Fitting a minibinder to an HTH hxlR-type domain

How can a small helical protein cover a hydrophobic surface while accommodating the charges around it? That was the problem posed by this site on an HTH hxlR-type domain-containing protein from Methanomicrobia. Every structure and binding outcome described here was computed, not measured.

The target sequence was: MKKNSNGICLCPLEGIITTISKKWAILIISALGHHERLRFHDLMGVLEGISPKTLTDMLKELQKEGLIQREAFAEIPPRVEYYLTEDGKKLCEAVIPLIQWVENRDDIHQKNT

The 64-residue starting binder was: SPRAEALIFAIAASLMAEILQRSGGDPETRRRLRDEFRELERRYGPAVPPEIPEYYRRIFGIDQ

Structure prediction before any mutation:
Amino acid sequence: MKKNSNGICLCPLEGIITTISKKWAILIISALGHHERLRFHDLMGVLEGISPKTLTDMLKELQKEGLIQREAFAEIPPRVEYYLTEDGKKLCEAVIPLIQWVENRDDIHQKNT
Amino acid sequence: SPRAEALIFAIAASLMAEILQRSGGDPETRRRLRDEFRELERRYGPAVPPEIPEYYRRIFGIDQ
């Protein structure tokens, strides 16, 4: 079992989160919480540095865990959108306020005005 | 679901610990995270083995 590279020990949770990248899961959930519904391309644009393979894998895992839902529309060409389930919204409630609090701290933003 | 709730706990608690670490243990940050973690534990703690919340309580200074 591998520890997080930042030195944070996740040993008690290894069986729960070993297959889900914490970083990308938080970012995907945050994006869907903010925009409500997004397509794959939209998520690639919001999530700088993610590969299409990684995004595909993460979306499959989040759907498997019941945090997001995929909806396909019978259009030509077909349109696919992703959105949060009720459990996905619960995750947003747990993490988005923390992210916003961190983003609003001046000592992190290095405001020099 | 219980599985989803365990995952919610794991992700949120790990984020809180990382925020504390990156802040250098700033007292205001620690105080905010203690409040946030108490609510997280109340809502989702029952979905995980009790050793997991105990581990995080020590990180945030909740149980002395």

The binder's first helix laid Leu7, Ile11 and Leu15 against target leucines and isoleucines, while its second reached target Leu98 and Trp101. Each trial changed the baseline, meaning the best binder so far.

In the first trial, introducing p.Ser1Val was predicted to impair binding severely. Ser1, in the binder's opening loop, had made a backbone hydrogen bond to target Asp87, and the variant could not be placed reliably. A branched, nonpolar side chain may have suited this polar spot poorly.

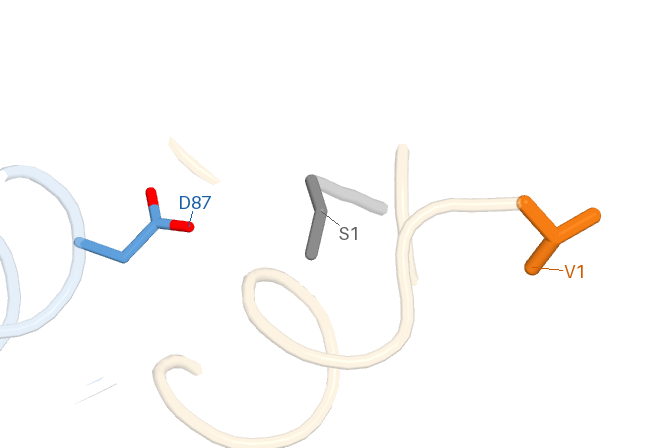
The p.Ser1Val variant is overlaid on the earlier pose, with the old side chain gray, the new one orange and target Asp87 blue. Here and below, any dashes link polar atoms that lie close in one sampled model; some don't hold up in repeat predictions, and the text doesn't count them.

Next, p.Leu40Arg was predicted to reduce affinity sharply compared with the baseline. Leu40, on the second helix, had only grazed target Ala94, yet arginine left no dependable docking arrangement. Perhaps a long, charged side chain could not fit there.

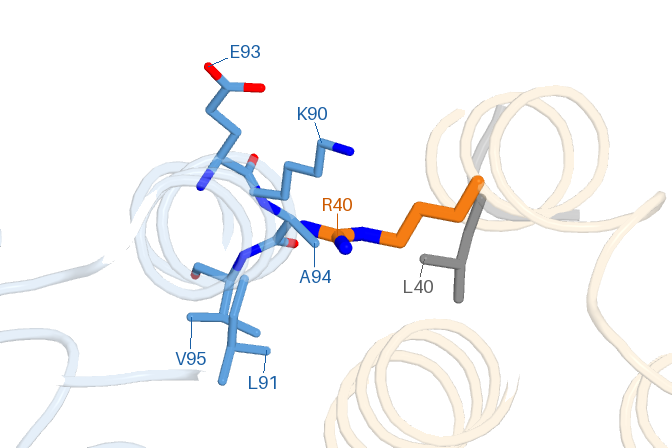
The p.Leu40Arg variant is overlaid on the earlier pose near target Lys90, Leu91 and Ala94.

The p.Glu18Asp form performed better than the baseline in the predictions and replaced it. On the first helix, Glu18 had only brushed target Ile8 and Lys22, whereas aspartate formed a salt bridge with Lys22. The shorter side chain apparently placed the same charge more usefully, although binder Leu15 lost contact with target Leu98.

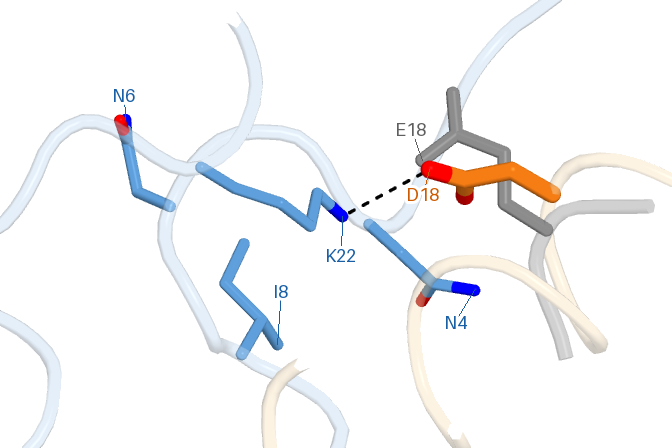
The p.Glu18Asp change is shown with target Asn4, Asn6, Ile8 and Lys22.

In the p.Ile11Val variant, the binder's predicted hold was weaker. Valine, midway along the first helix, met target Ile26 and Leu91 just as isoleucine had, and binder Leu15 even regained target Leu98. With one carbon fewer, valine probably filled the space less completely.

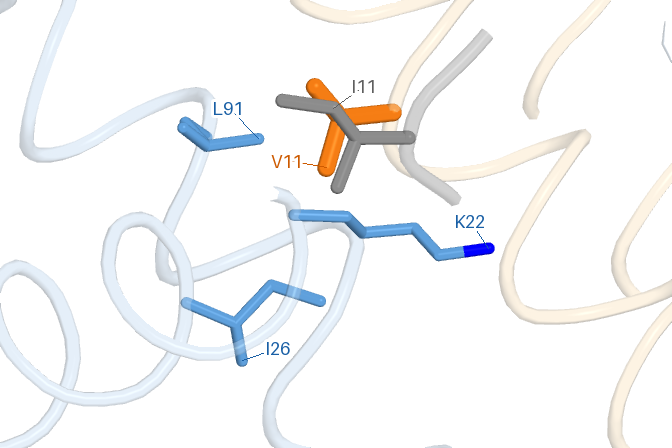
The p.Ile11Val change is shown with target Lys22, Ile26 and Leu91.

Introducing p.Ile11Phe impaired modelled binding too. The ring kept target Leu91 and reached Ile20, Lys22 and Ala25, but lost Ile26. Together with valine, this suggested that shape mattered more than bulk, and Ile11 stayed.

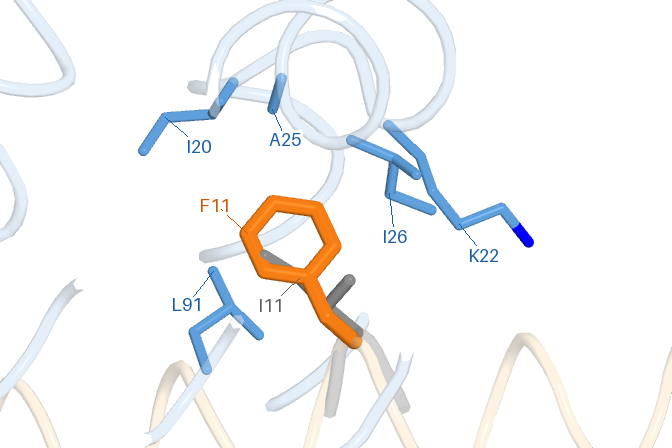
The p.Ile11Phe change is shown with target Ile20, Lys22, Ala25, Ile26 and Leu91.

Compared with the baseline, p.Leu40Ile was predicted to roughly preserve affinity. Both isomers lightly touched target Ala94, though binder Ile52 lost its packing against target Pro12. The position seemed to tolerate a similar hydrocarbon far better than arginine, but without a gain, leucine was retained.

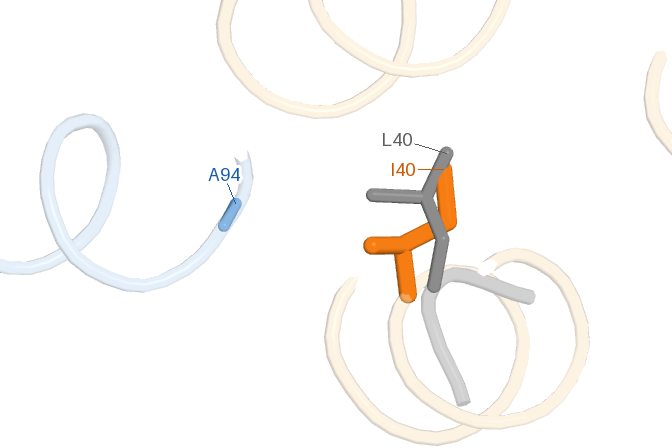
The p.Leu40Ile change is shown beside target Ala94.

The p.Ile8Leu/p.Tyr56Lys form was predicted to perform far worse than the baseline. Ile8, on the first helix, had rested against target Lys90 and Leu91, while Tyr56, on the third, had no consistent target contact in this baseline. No reliable complex emerged. Either altered branching at the interface or the new charge could have been responsible.

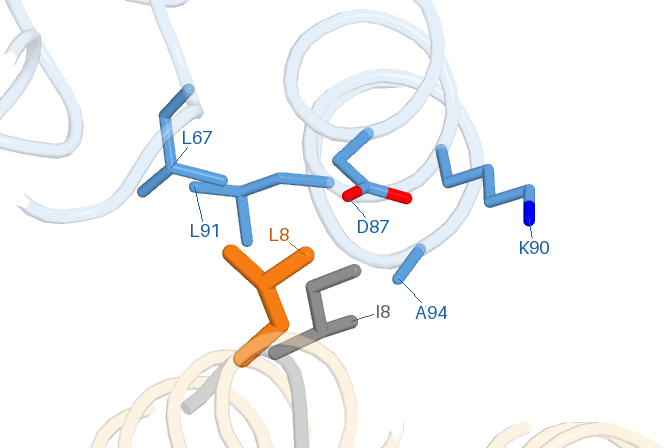
The p.Ile8Leu change is overlaid on the earlier pose near target Asp87, Lys90 and Leu91.

In the p.Glu28Gln/p.Arg32Ile variant, the computed hold was much weaker. On the second helix, Glu28 had packed against target Arg105 and formed a salt bridge with it; neutral glutamine offered only a hydrogen bond. Isoleucine, like Arg32 before it, lay against target Trp101, and binder Leu15 regained target Leu98. The lost charge pair was a plausible cause, but neither change was tested alone.

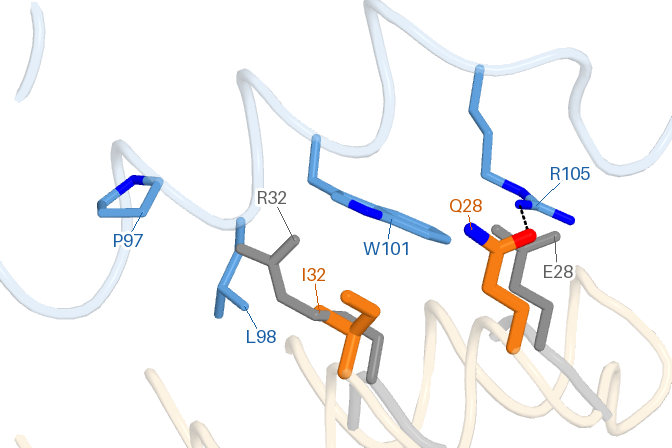
The p.Glu28Gln/p.Arg32Ile changes are shown with target Leu98, Trp101 and Arg105.

When introduced into the binder, p.Ala10Asp improved predicted binding and was carried forward. Ala10, on the first helix, had touched target Leu13, whereas aspartate formed a salt bridge with target Lys22. The binder shifted: its Leu15 recovered target Leu98, its Leu7 left target Ile20, and its Asp18 gave up the bridge to Lys22. The lysine had thus swapped partners, suggesting that pairing it from position 10 allowed a better overall fit.

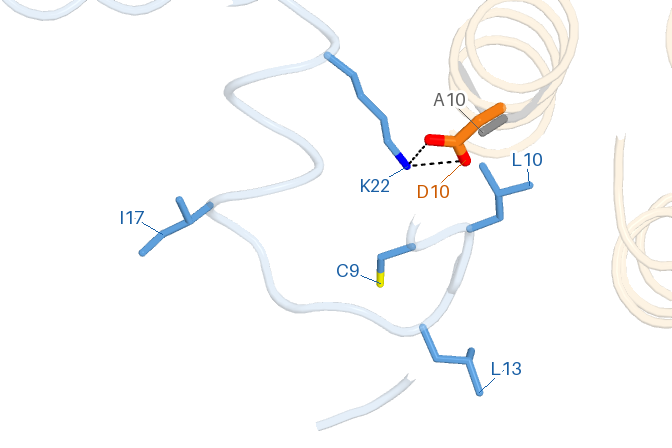
The p.Ala10Asp change is shown with target Leu13, Ile17 and Lys22.

Against this new baseline, p.Asp10Pro was predicted to reduce affinity greatly. The bridge to target Lys22 vanished, and proline found no lasting partner. The binder moved, bringing its Ala4 against target Gly66 and its Arg3 near the similarly charged target Lys64. Proline lacks a backbone amide hydrogen, so it may also have disturbed the helix.

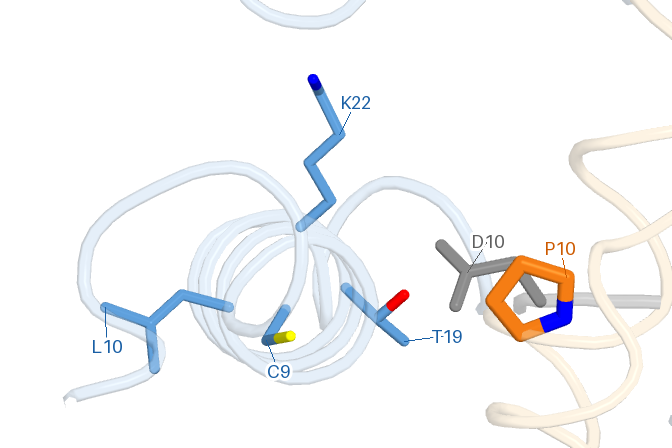
The p.Asp10Pro change is shown with target Cys9, Leu10, Thr19 and Lys22.

The p.Ala4Gln form performed worse than the baseline in the calculations. Near the start of the first helix, glutamine kept alanine's contact with target Asp87 and added a hydrogen bond to the backbone of target Glu65. The binder also shifted, so accommodating the longer side chain may have cost more than that bond returned.

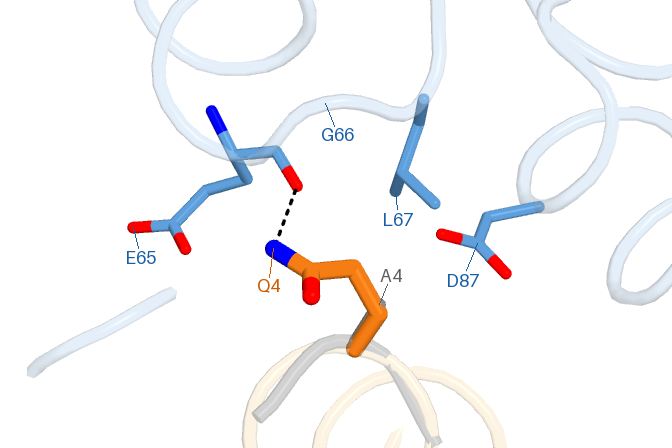
The p.Ala4Gln change is shown with target Glu65, Gly66, Leu67 and Asp87.

In the p.Tyr56Phe variant, the predicted hold was essentially unchanged. Neither ring engaged the target steadily, so the hydroxyl appeared dispensable. Binder Thr29 gained a hydrogen bond to target Arg105 without evident benefit, and the baseline kept tyrosine.

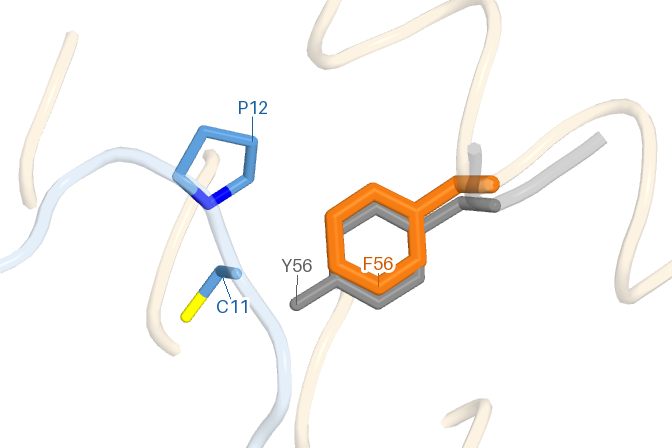
The p.Tyr56Phe change is shown with target Cys11 and Pro12.

Introducing p.Tyr44Arg was predicted to impair binding. Tyr44, on the second helix, had skimmed target Lys90, while arginine made no persistent contact. The binder repositioned, its Ile8 reaching target Leu67 and Asp87 and its Arg22 reaching target Ile108, but its Ser14 lost a hydrogen bond to target Lys22. Repulsion from Lys90 might have prompted the movement.

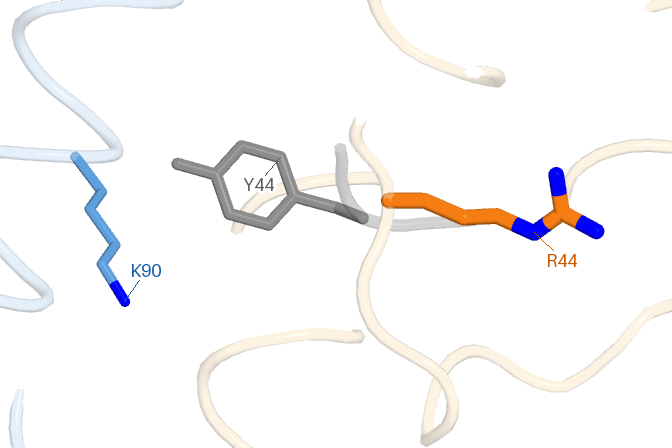
The p.Tyr44Arg change is shown beside target Lys90.

The pair p.Leu7Tyr/p.Arg32Phe was predicted to enhance affinity and entered the baseline. On the first helix, tyrosine kept leucine's contacts with target Glu65 and Leu67, added packing against Glu61 and Leu62, and hydrogen-bonded to Glu61. On the second, phenylalanine kept arginine's contact with target Trp101 and added Leu98. As the binder resettled, its Ile11 met target Lys22 and its Leu15 met target Ile17, though its Arg3 approached target Lys64. Both rings plausibly covered more nonpolar surface, with tyrosine's hydroxyl suiting the acidic rim, but their contributions could not be separated.

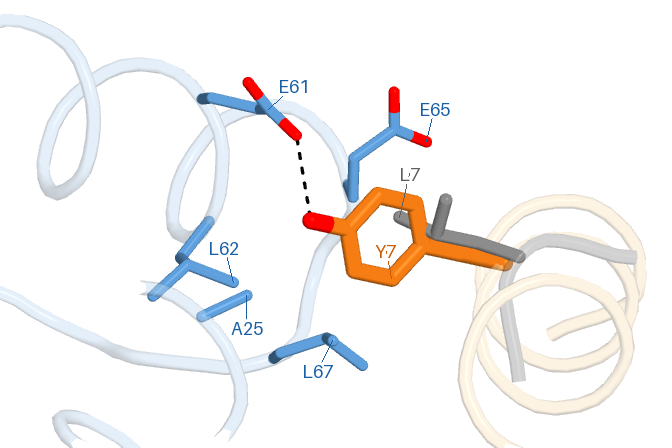
The p.Leu7Tyr change is shown with target Glu61, Leu62, Glu65 and Leu67.

The p.Ser1Asn/p.Tyr44Glu form was computed to perform worse than the baseline. Asparagine traded Ser1's backbone hydrogen bond to target Asp87 for glancing contacts with Glu65, Gly66 and Asp87. Glutamate scarcely reached target Lys90, against which Tyr44 had by then settled. Binder Ile8 gained target Leu67, but binder Asp18 lost target Ile17, and binder Glu5 came near the likewise negative Asp87. Neither change could be blamed alone.

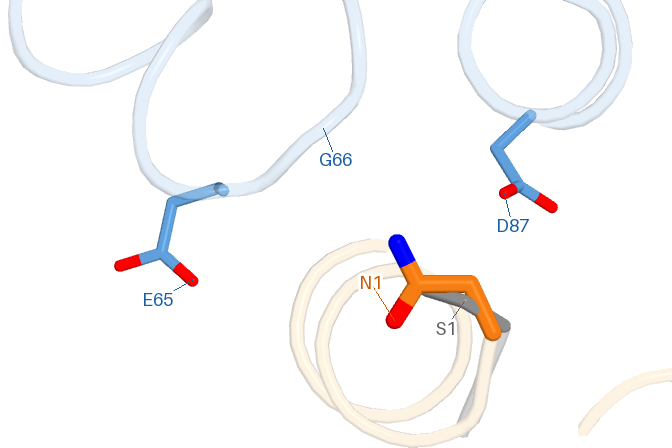
The p.Ser1Asn change is shown with target Glu65, Gly66 and Asp87.

In the p.Arg3Met variant, the modelled hold was about the same. Arg3, early in the first helix, had formed a salt bridge with target Glu65 while sitting near target Lys64; methionine simply lay against Glu65. Losing an attraction and a repulsion together may have balanced out, and arginine remained.

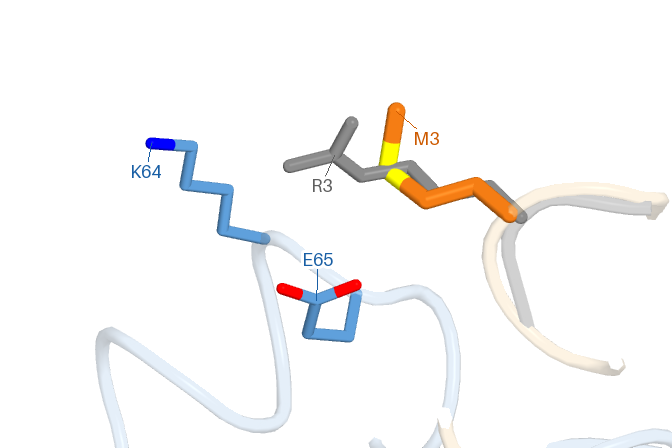
The p.Arg3Met change is shown with target Lys64 and Glu65.

Introducing p.Tyr44Asn had no appreciable effect on predicted binding and was not kept. Asparagine gave up tyrosine's packing against target Lys90 and found no stable substitute. That contact therefore seemed inessential, and the earlier trouble with arginine probably involved more than losing the ring.

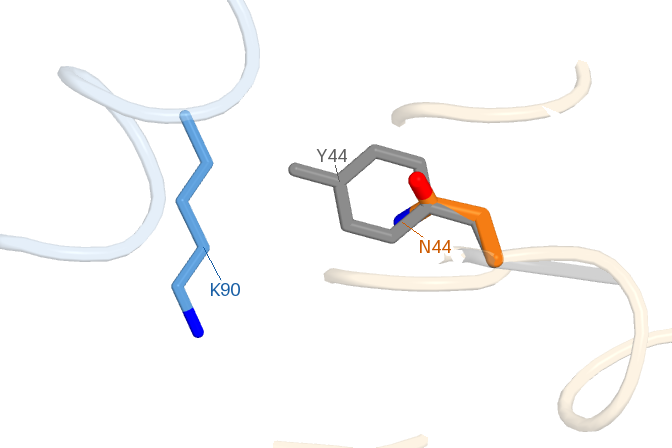
The p.Tyr44Asn change is shown beside target Lys90.

The best design overall carried p.Leu7Tyr/p.Ala10Asp/p.Glu18Asp/p.Arg32Phe. It was predicted to bind far better than the starting binder, with a confidently modelled interface.

Its sequence was: SPRAEAYIFDIAASLMADILQRSGGDPETRRFLRDEFRELERRYGPAVPPEIPEYYRRIFGIDQ

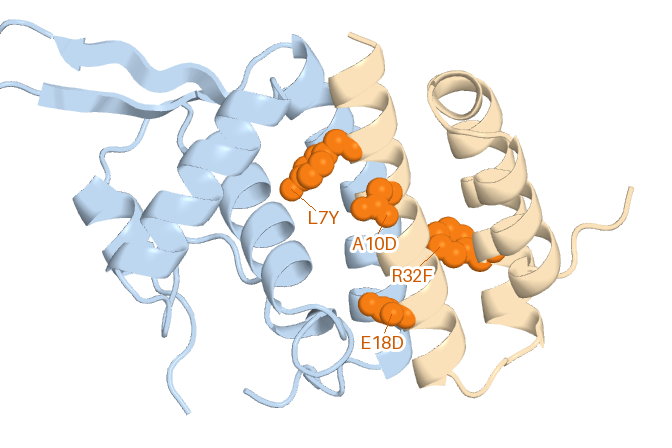
The whole final complex is shown with the target pale blue, the binder pale orange and the side chains that differ from the start as orange spheres.

So what did this target want from a binder? The predictions favored a hydrophobic face on the first helix, with Ile8, Ile11, Leu15, Met16 and Ile19 covering target Ile26, Leu91, Val95, Leu98 and Val102. At position 11, isoleucine outdid both a smaller and a larger replacement. Aromatic rings at binder positions 7 and 32 were favored as a pair, one beside target Glu61 and Leu62, the other against Leu98 and Trp101.

Around that core, the predictions favored acids facing the target's positive charges: binder Asp10 at Lys22, and binder Asp26 and Glu28 at Arg105. A short acid also suited position 18, which ended up hydrogen-bonded to target Thr18. Serine at position 1 and alanine at 4 were worth keeping beside target Asp87, whereas positions 3, 44 and 56 each tolerated a neutral replacement. The predictions argued against proline at position 10 and arginine at 40 or 44, and against assuming that an extra contact meant a better fit.